Student: The target is a DnaK suppressor protein-like N-terminal domain-containing protein from an unclassified Bacteriovorax: MDKLKDLIEQRQKLEERIKQLENELKKPLTNDSEENAVEEDNREVLYSLYQVEKENLARVDADINETK

The starting binder is a nanobody, numbered sequentially along its chain: QVQLQESGGGLVQAGGSLRLSCAASGSISSFTSLDWDRQAPGKQRELVATIDSSGITIYADSVKGRFTISRDNAKNTVYLQMNSLKPEDTAVYYCNALRIDSPRDIREYWGQGTQVTVSS

A model of the two together, with the target as the first chain:
């Protein structure tokens, strides 16, 4: 079904973006305490985006379940 | 602290198959993702396959259709089934687990690696 195919493609793209965010989140902080403060602020932004994308994934999964 | 131990590597002829295992010393059900990475001599480490907590998988283009990642939460083990092996698959294969609990509680675990050598 075209709708199911579109949802599966959307899910794949979301998972790829989620994997990229995980890769960014796991990078170690530097030893410089000033750079670490900036990196912690960026990490908060990345974590928020990561949570949004995980919520989007859950919605797409629910839509896939309803289409089946 | 979770420890990861890979096994199942070895020498195999091109076209052959191997199954890698990654045994964890603790529960794997709480990890955000479980990965197989590989590093060939003189190259950067690259992602081979990932499986998330929902069982959804991603594969590197070079291994799609040939490799399958899976997990058994009851045995705390992640697997990589490698079929139709090619000499370019020769590398040390690493198990990697990622747990993201908060922006300040991100834990990554690596195994020691297992050598896979594919002869022509």
């Amino acid at each position: 079904m075209d709708k199911l195919k579109d949802l599966i493609e959307q899910r794949q793209k979301l998972e790829e973006r989620i994997k990229q965010l995980e890769n960014e989140l796991k990078k170690p902080l530097t030893n410089d305490s000033e750079e670490n403060a900036v990196e912690e602020d960026n990490r908060e932004v990345l974590y928020s985006l990561y949570q949004v994308e995980k919520e989007n994934l859950a919605r797409v999964d629910a839509d896939i379940n309803e289409t089946k | 602290q979770v420890q990861l131990q890979e096994s199942g590597g070895g020498l195999v002829q091109a076209g052959g198959s191997l199954r890698l295992s990654c045994a964890a010393s603790g529960s794997i059900s709480s990890f955000t993702s479980l990965d197989w990475d590989r590093q060939a001599p003189g190259k950067q480490r690259e992602l081979v396959a990932t499986i998330d907590s929902s069982g959804i998988t991603i594969y590197a283009d070079s291994v799609k259709g040939r490799f399958t990642i899976s997990r058994d939460n009851a045995k705390n083990t992640v697997y990589l089934q490698m079929n139709s092996l090619k000499p370019e698959d020769t590398a040390v294969y690493y198990c990697n687990a990622l747990r993201i609990d908060s922006p300040r509680d991100i834990r990554e675990y690596w195994g020691q690696g297992t050598q896979v050598t594919v002869s022509s």

Where do they meet?

Tutor: On target helices rich in charged residues, including Glu15, Lys19, Glu22, Lys26 and Lys54, alongside Leu25, Tyr47 and Tyr50. All structures and binding effects here are model predictions, so experiments might disagree. Each mutant is compared with the reference, the best design so far.

Student: What about valine in place of Thr32 and glutamate in place of Ser33 in CDR1, with glutamate in place of Ile100 in CDR3?

Tutor: The combination is predicted to be harmful, and its pose is uncertain. Ile100 packs against target Tyr47 and Tyr50, where a charge may fit poorly.

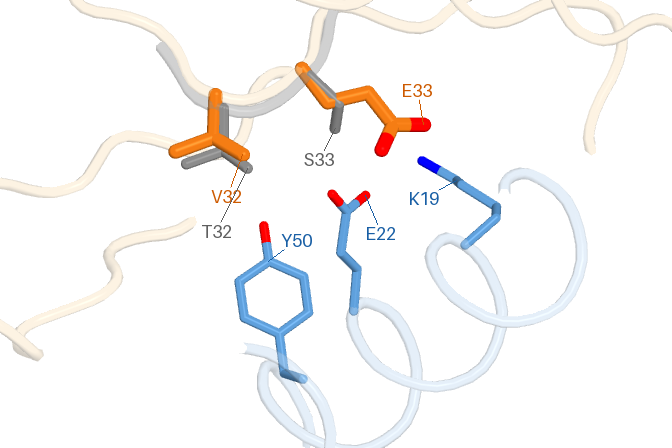
Mutations to Val32 and Glu33, laid onto the reference pose near target Lys19, Glu22 and Tyr50, with old side chains gray, new ones orange and target residues blue. These views use one predicted model apiece and draw its polar contacts as dashes; some don't hold up in repeat predictions, and the text doesn't count them.

Student: Threonine in place of both Ile56 and Ile58 in CDR2, and serine in place of Pro103 in CDR3?

Tutor: Predicted to be harmless. Thr56 makes only light contact, but Thr58 hydrogen-bonds to target Glu15 and Ser103 to target Glu44, perhaps compensating. The reference stays.

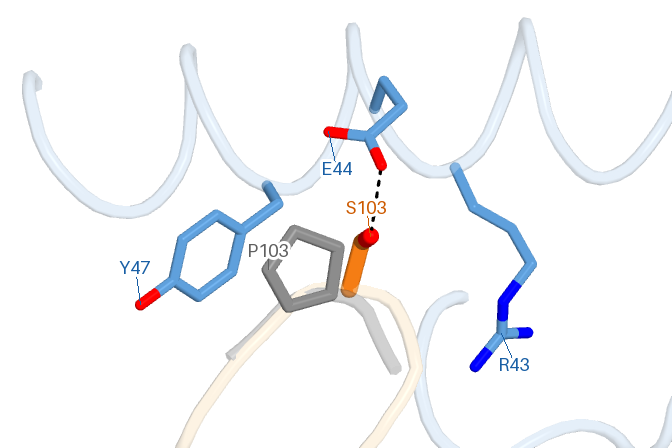
Serine in place of Pro103, near target Arg43, Glu44 and Tyr47.

Student: Asparagine in place of CDR1's Asp35, and phenylalanine in place of both Ile58 and CDR3's Ile106?

Tutor: A predicted loss, with no reliable pose. Asparagine cannot keep Asp35's salt bridge to target Lys19, though the bulky rings could also be responsible.

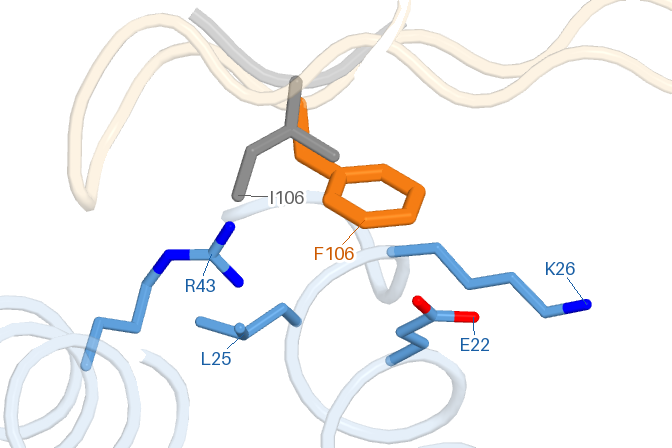
Phenylalanine in place of Ile106, near target Leu25 and Lys26.

Student: Glutamine in place of Ser54 and tyrosine in place of Ile56 in CDR2, plus arginine in place of CDR3's Leu98?

Tutor: These are predicted to diminish binding, and the placement is doubtful. Leu98 lies against target Glu22 and Lys26, and that lysine might repel arginine.

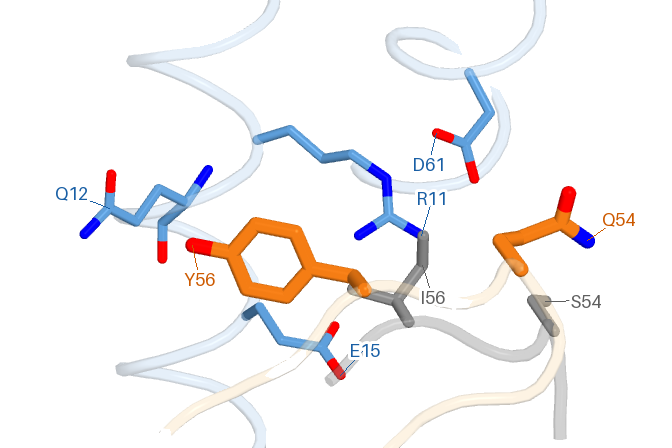
Mutations to Gln54 and Tyr56, near target Arg11, Glu15 and Asp61.

Student: Aspartate in place of Thr32, alone?

Tutor: A predicted gain. Threonine only grazes target Glu22 and Tyr50, whereas aspartate forms a salt bridge with target Lys54, the likely reason. This mutant becomes the reference.

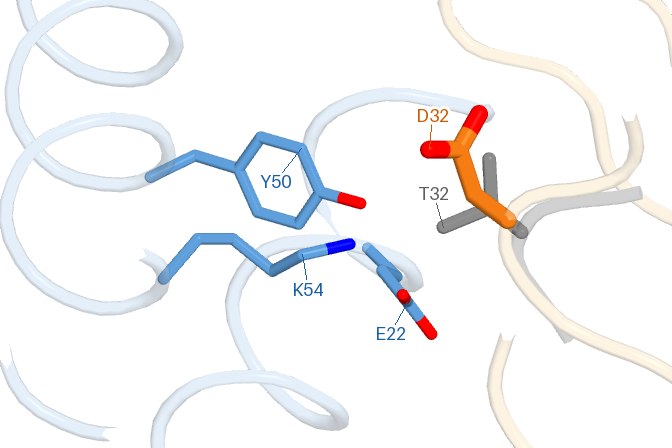
Aspartate in place of Thr32, near target Glu22, Tyr50 and Lys54.

Student: Arginine in place of CDR2's Asp52, threonine in place of Ile56, and valine in place of Ile106?

Tutor: Together they are predicted to boost binding, and all carry forward. Asp52 just brushes target Leu57, while Arg52 bridges target Glu15 and Glu22, despite the like charge of Lys19 nearby. Thr56 hydrogen-bonds to target Asp61, and Val106 keeps the packing on target Leu25 and Lys26.

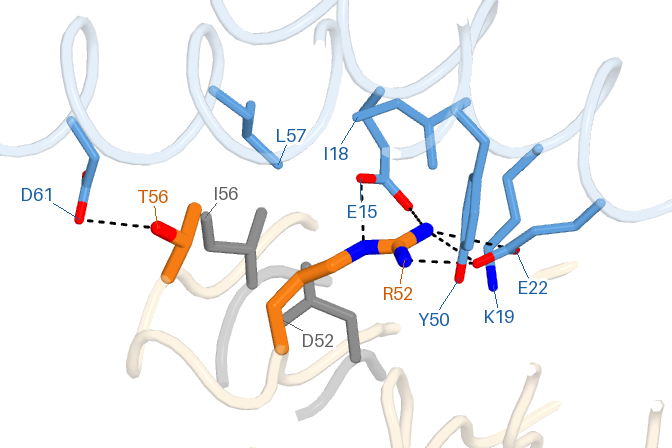
Mutations to Arg52 and Thr56, near target Glu15, Glu22, Leu57 and Asp61.

Student: Proline in place of Asp35, aspartate in place of Leu98, and tyrosine in place of Ile100?

Tutor: A large predicted loss, without a trustworthy pose. Proline removes the charge that pairs with target Lys19 and may distort the backbone, while two aliphatic contacts change too.

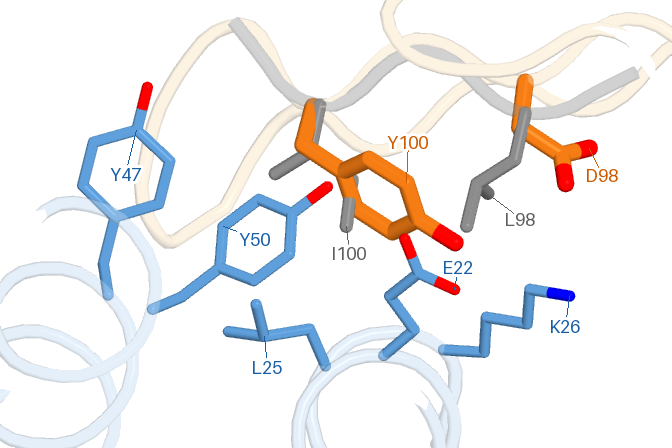
Mutations to Asp98 and Tyr100, near target Glu22, Lys26, Tyr47 and Tyr50.

Student: Lysine in place of Arg52?

Tutor: That is predicted to be harmful. Lysine keeps the salt bridge to target Glu22 but not Glu15, and binder Thr56 loses target Asp61. Arginine's broad, forked tip probably spans both glutamates better.

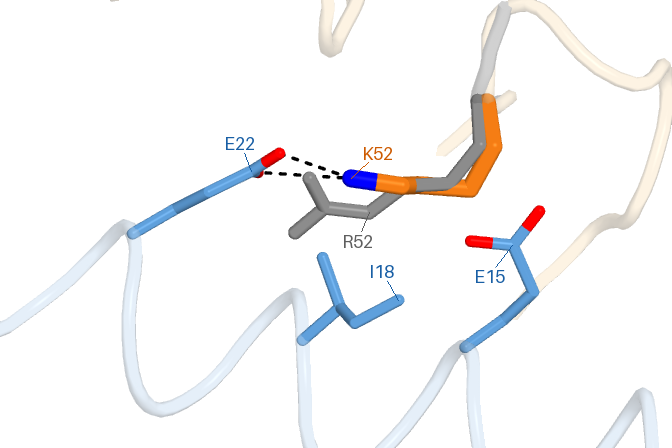
Lysine in place of Arg52, with the old binder laid onto the new pose, near target Glu15 and Glu22.

Student: Serine in place of Asp35, leucine in place of Ser54, and valine in place of Leu98?

Tutor: This mutant is predicted to diminish binding. Leu54 gains packing on target Leu57 and Val98 keeps its partners, but the salt bridge to target Lys19 becomes a hydrogen bond, which may be the cost.

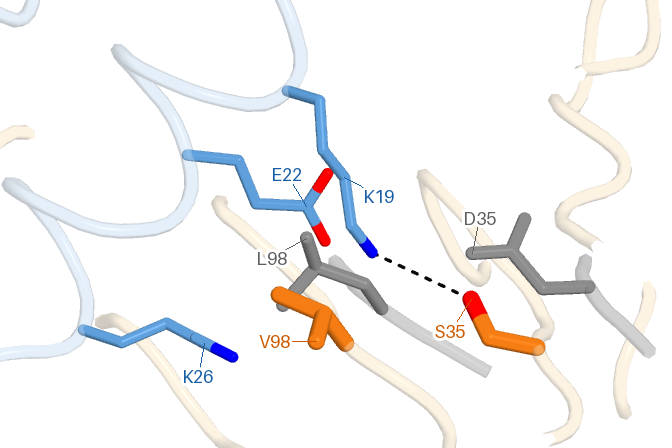
Mutations to Ser35 and Val98, near target Lys19, Glu22 and Lys26.

Student: Leucine in place of Ser102, in CDR3?

Tutor: It is predicted to be harmless, and the reference stands. Either side chain merely skims target Tyr47.

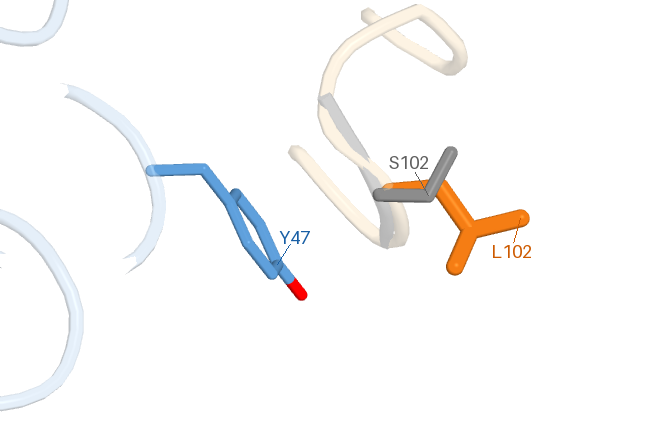
Leucine in place of Ser102, near target Tyr47.

Student: Alanine in place of CDR2's Thr50, glycine in place of CDR3's Asp101, and tyrosine in place of Val106?

Tutor: They are predicted to be very harmful. Gly101 retains the backbone hydrogen bond to target Tyr47, but Tyr106 lacks valine's packing on target Leu25, and binder Thr56 loses its hold on target Leu57 and Asp61. The ring may shift the binder, or glycine loosen the loop.

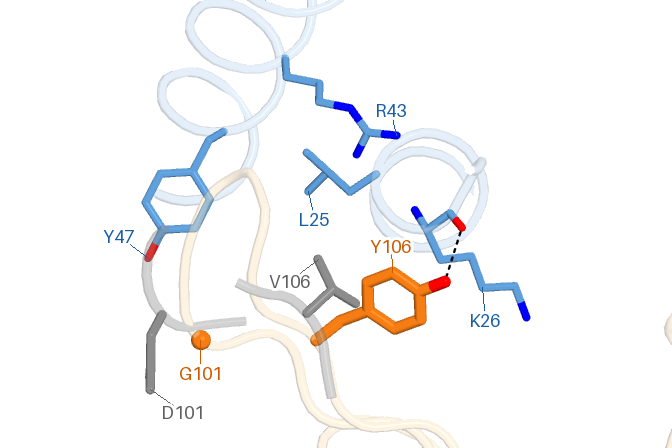
Mutations to Gly101 and Tyr106, near target Leu25, Lys26 and Tyr47.

Student: Within CDR3, leucine in place of Ser102, tryptophan in place of Pro103, and serine in place of Glu108?

Tutor: A large predicted loss, and the pose is unresolved. Leu102 is tolerated alone, so suspicion falls on tryptophan crowding target Arg43, Glu44 and Tyr47, or on losing Glu108's salt bridge to target Lys26.

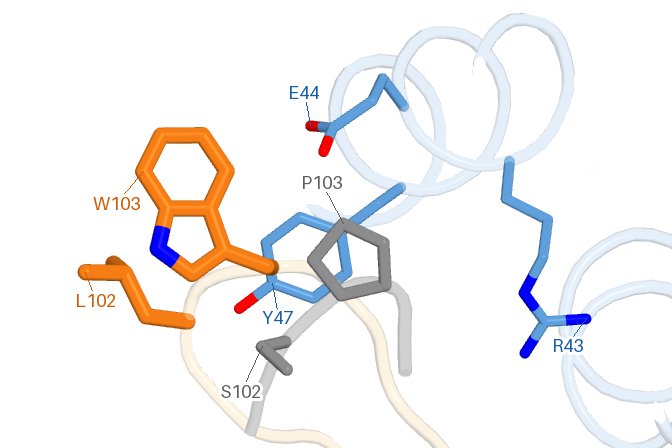
Mutations to Leu102 and Trp103, laid onto the reference pose near target Arg43, Glu44 and Tyr47.

Student: Threonine back in place of Asp32?

Tutor: The reversal is predicted to diminish binding sharply. The salt bridge to target Lys54 disappears, again suggesting that this position needs a negative charge.

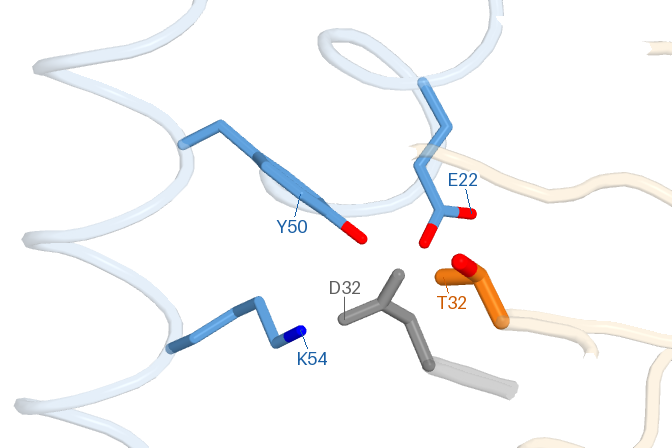
Threonine in place of Asp32, near target Glu22, Tyr50 and Lys54.

Student: Asparagine in place of Leu98?

Tutor: A predicted loss. Asparagine hydrogen-bonds to target Lys26 but gives up packing on it and Glu22. Leucine's contact with their hydrocarbon stems seems worth more.

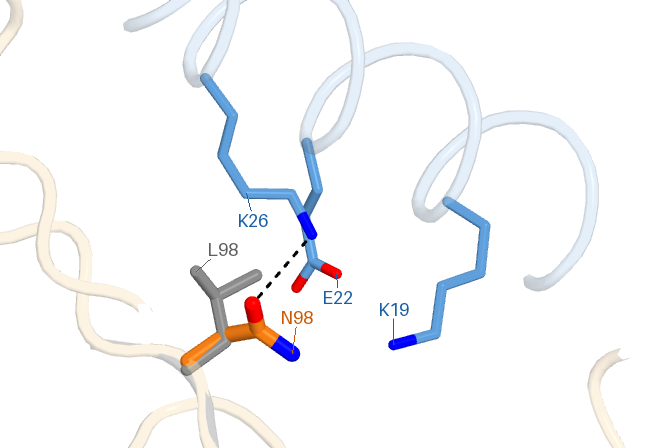
Asparagine in place of Leu98, near target Glu22 and Lys26.

Student: Valine in place of Ile58, serine in place of Leu98, and phenylalanine in place of Pro103?

Tutor: This set is predicted to be very harmful. Val58 no longer reaches target Arg11, Ser98 scarcely meets target Lys26, and Phe103 loses target Tyr47 and the backbone hydrogen bond to Arg43. All three may contribute.

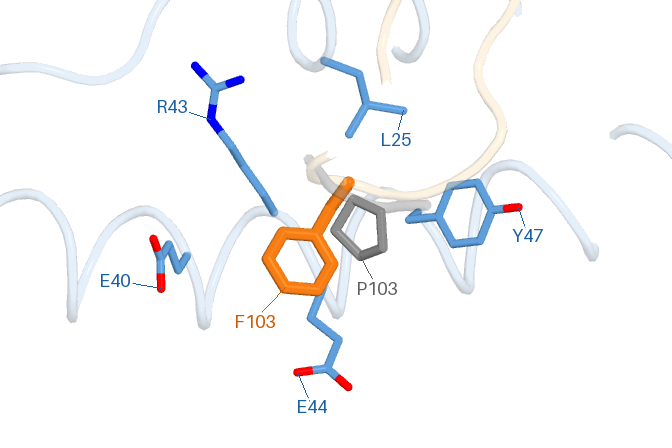
Phenylalanine in place of Pro103, near target Glu40, Arg43, Glu44 and Tyr47.

Student: Methionine in place of CDR1's Leu34, threonine in place of Ile58, and asparagine in place of CDR3's Arg107?

Tutor: These are predicted to be helpful, giving a new reference. Positions 34 and 107 make no steady target contact, and Thr58 packs on target Arg11 and Glu15 as isoleucine does. Binder Thr50 gains packing and a hydrogen bond to target Lys19, but the contacts don't reveal which mutation is responsible.

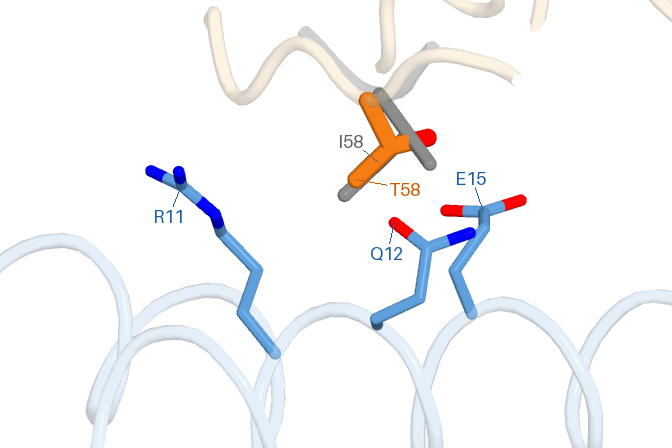
Threonine in place of Ile58, near target Arg11, Gln12 and Glu15.

Student: Leucine in place of Arg52, asparagine in place of Ser54, and glutamate in place of Leu98?

Tutor: A large predicted loss. Leu52 forfeits the salt bridges to target Glu15 and Glu22. Glu98 pairs with target Lys19 and Lys26 but sits near the like-charged Glu22, so the trade appears poor.

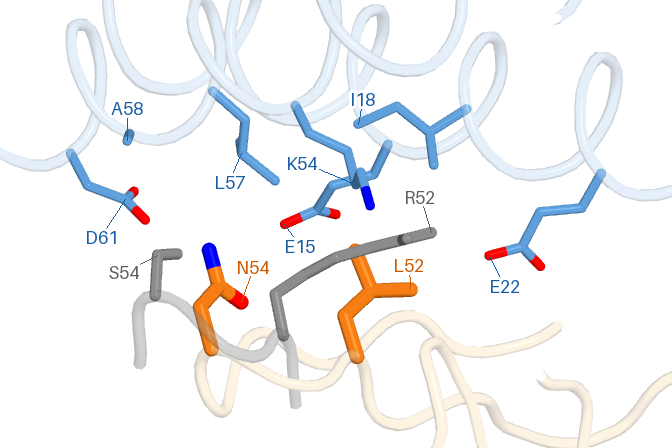
Mutations to Leu52 and Asn54, near target Glu15, Glu22, Leu57 and Asp61.

Student: Arginine in place of Asp32?

Tutor: It is predicted to diminish binding greatly, with no dependable pose. A positive charge presumably repels target Lys54, aspartate's partner.

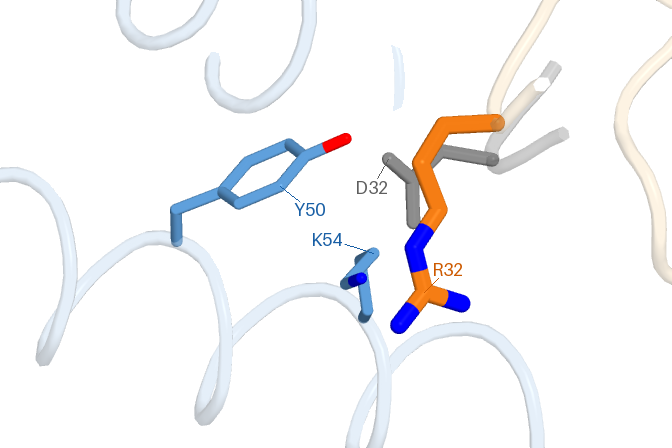
Arginine in place of Asp32, near target Tyr50 and Lys54.

Student: Lysine in place of Arg104, in CDR3?

Tutor: That is predicted to be harmless, leaving the reference unchanged. Lysine keeps the salt bridge to target Glu40 and drops the one to Glu44, which seems dispensable.

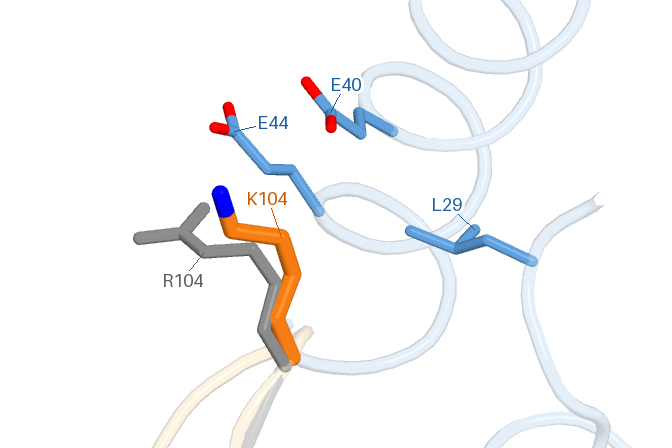
Lysine in place of Arg104, near target Glu40 and Glu44.

Student: Which design is best overall?

Tutor: The one carrying Asp32, Met34, Arg52, Thr56, Thr58, Val106 and Asn107, a large predicted gain over the start, with a confidently modelled interface: QVQLQESGGGLVQAGGSLRLSCAASGSISSFDSMDWDRQAPGKQRELVATIRSSGTTTYADSVKGRFTISRDNAKNTVYLQMNSLKPEDTAVYYCNALRIDSPRDVNEYWGQGTQVTVSS

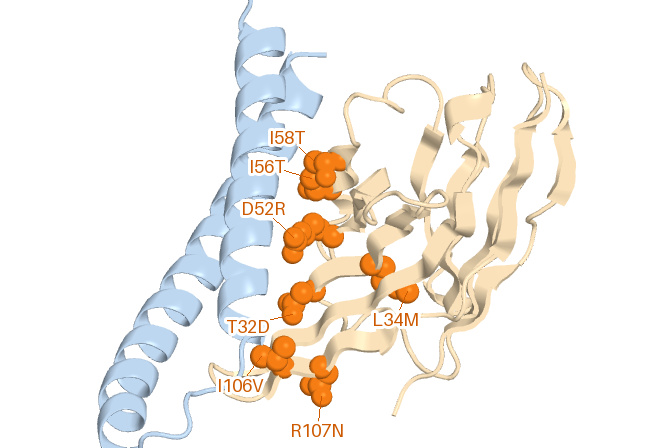
The final complex, with the target pale blue, the binder pale orange and side chains that differ from the start as orange spheres.

Student: So what does this target want from a binder?

Tutor: The predictions favor precisely placed charges. The clearest are binder Asp32 against target Lys54 and binder Arg52 between target Glu15 and Glu22. Binder Asp35 and Glu108 pair with target Lys19 and Lys26, though neither is mutated alone.

They also favor aliphatic packing from binder Leu98, Ile100 and Val106 across target Glu22, Leu25, Lys26, Tyr47 and Tyr50, while threonines at binder positions 56 and 58 suit the polar patch around target Arg11, Glu15 and Asp61. Binder position 102 tolerates leucine, and 104 lysine.

They argue against threonine or arginine at binder position 32, lysine at 52 and polar residues at 98. Aromatic rings at 103 or 106 also look risky, although that evidence comes only from combined mutations.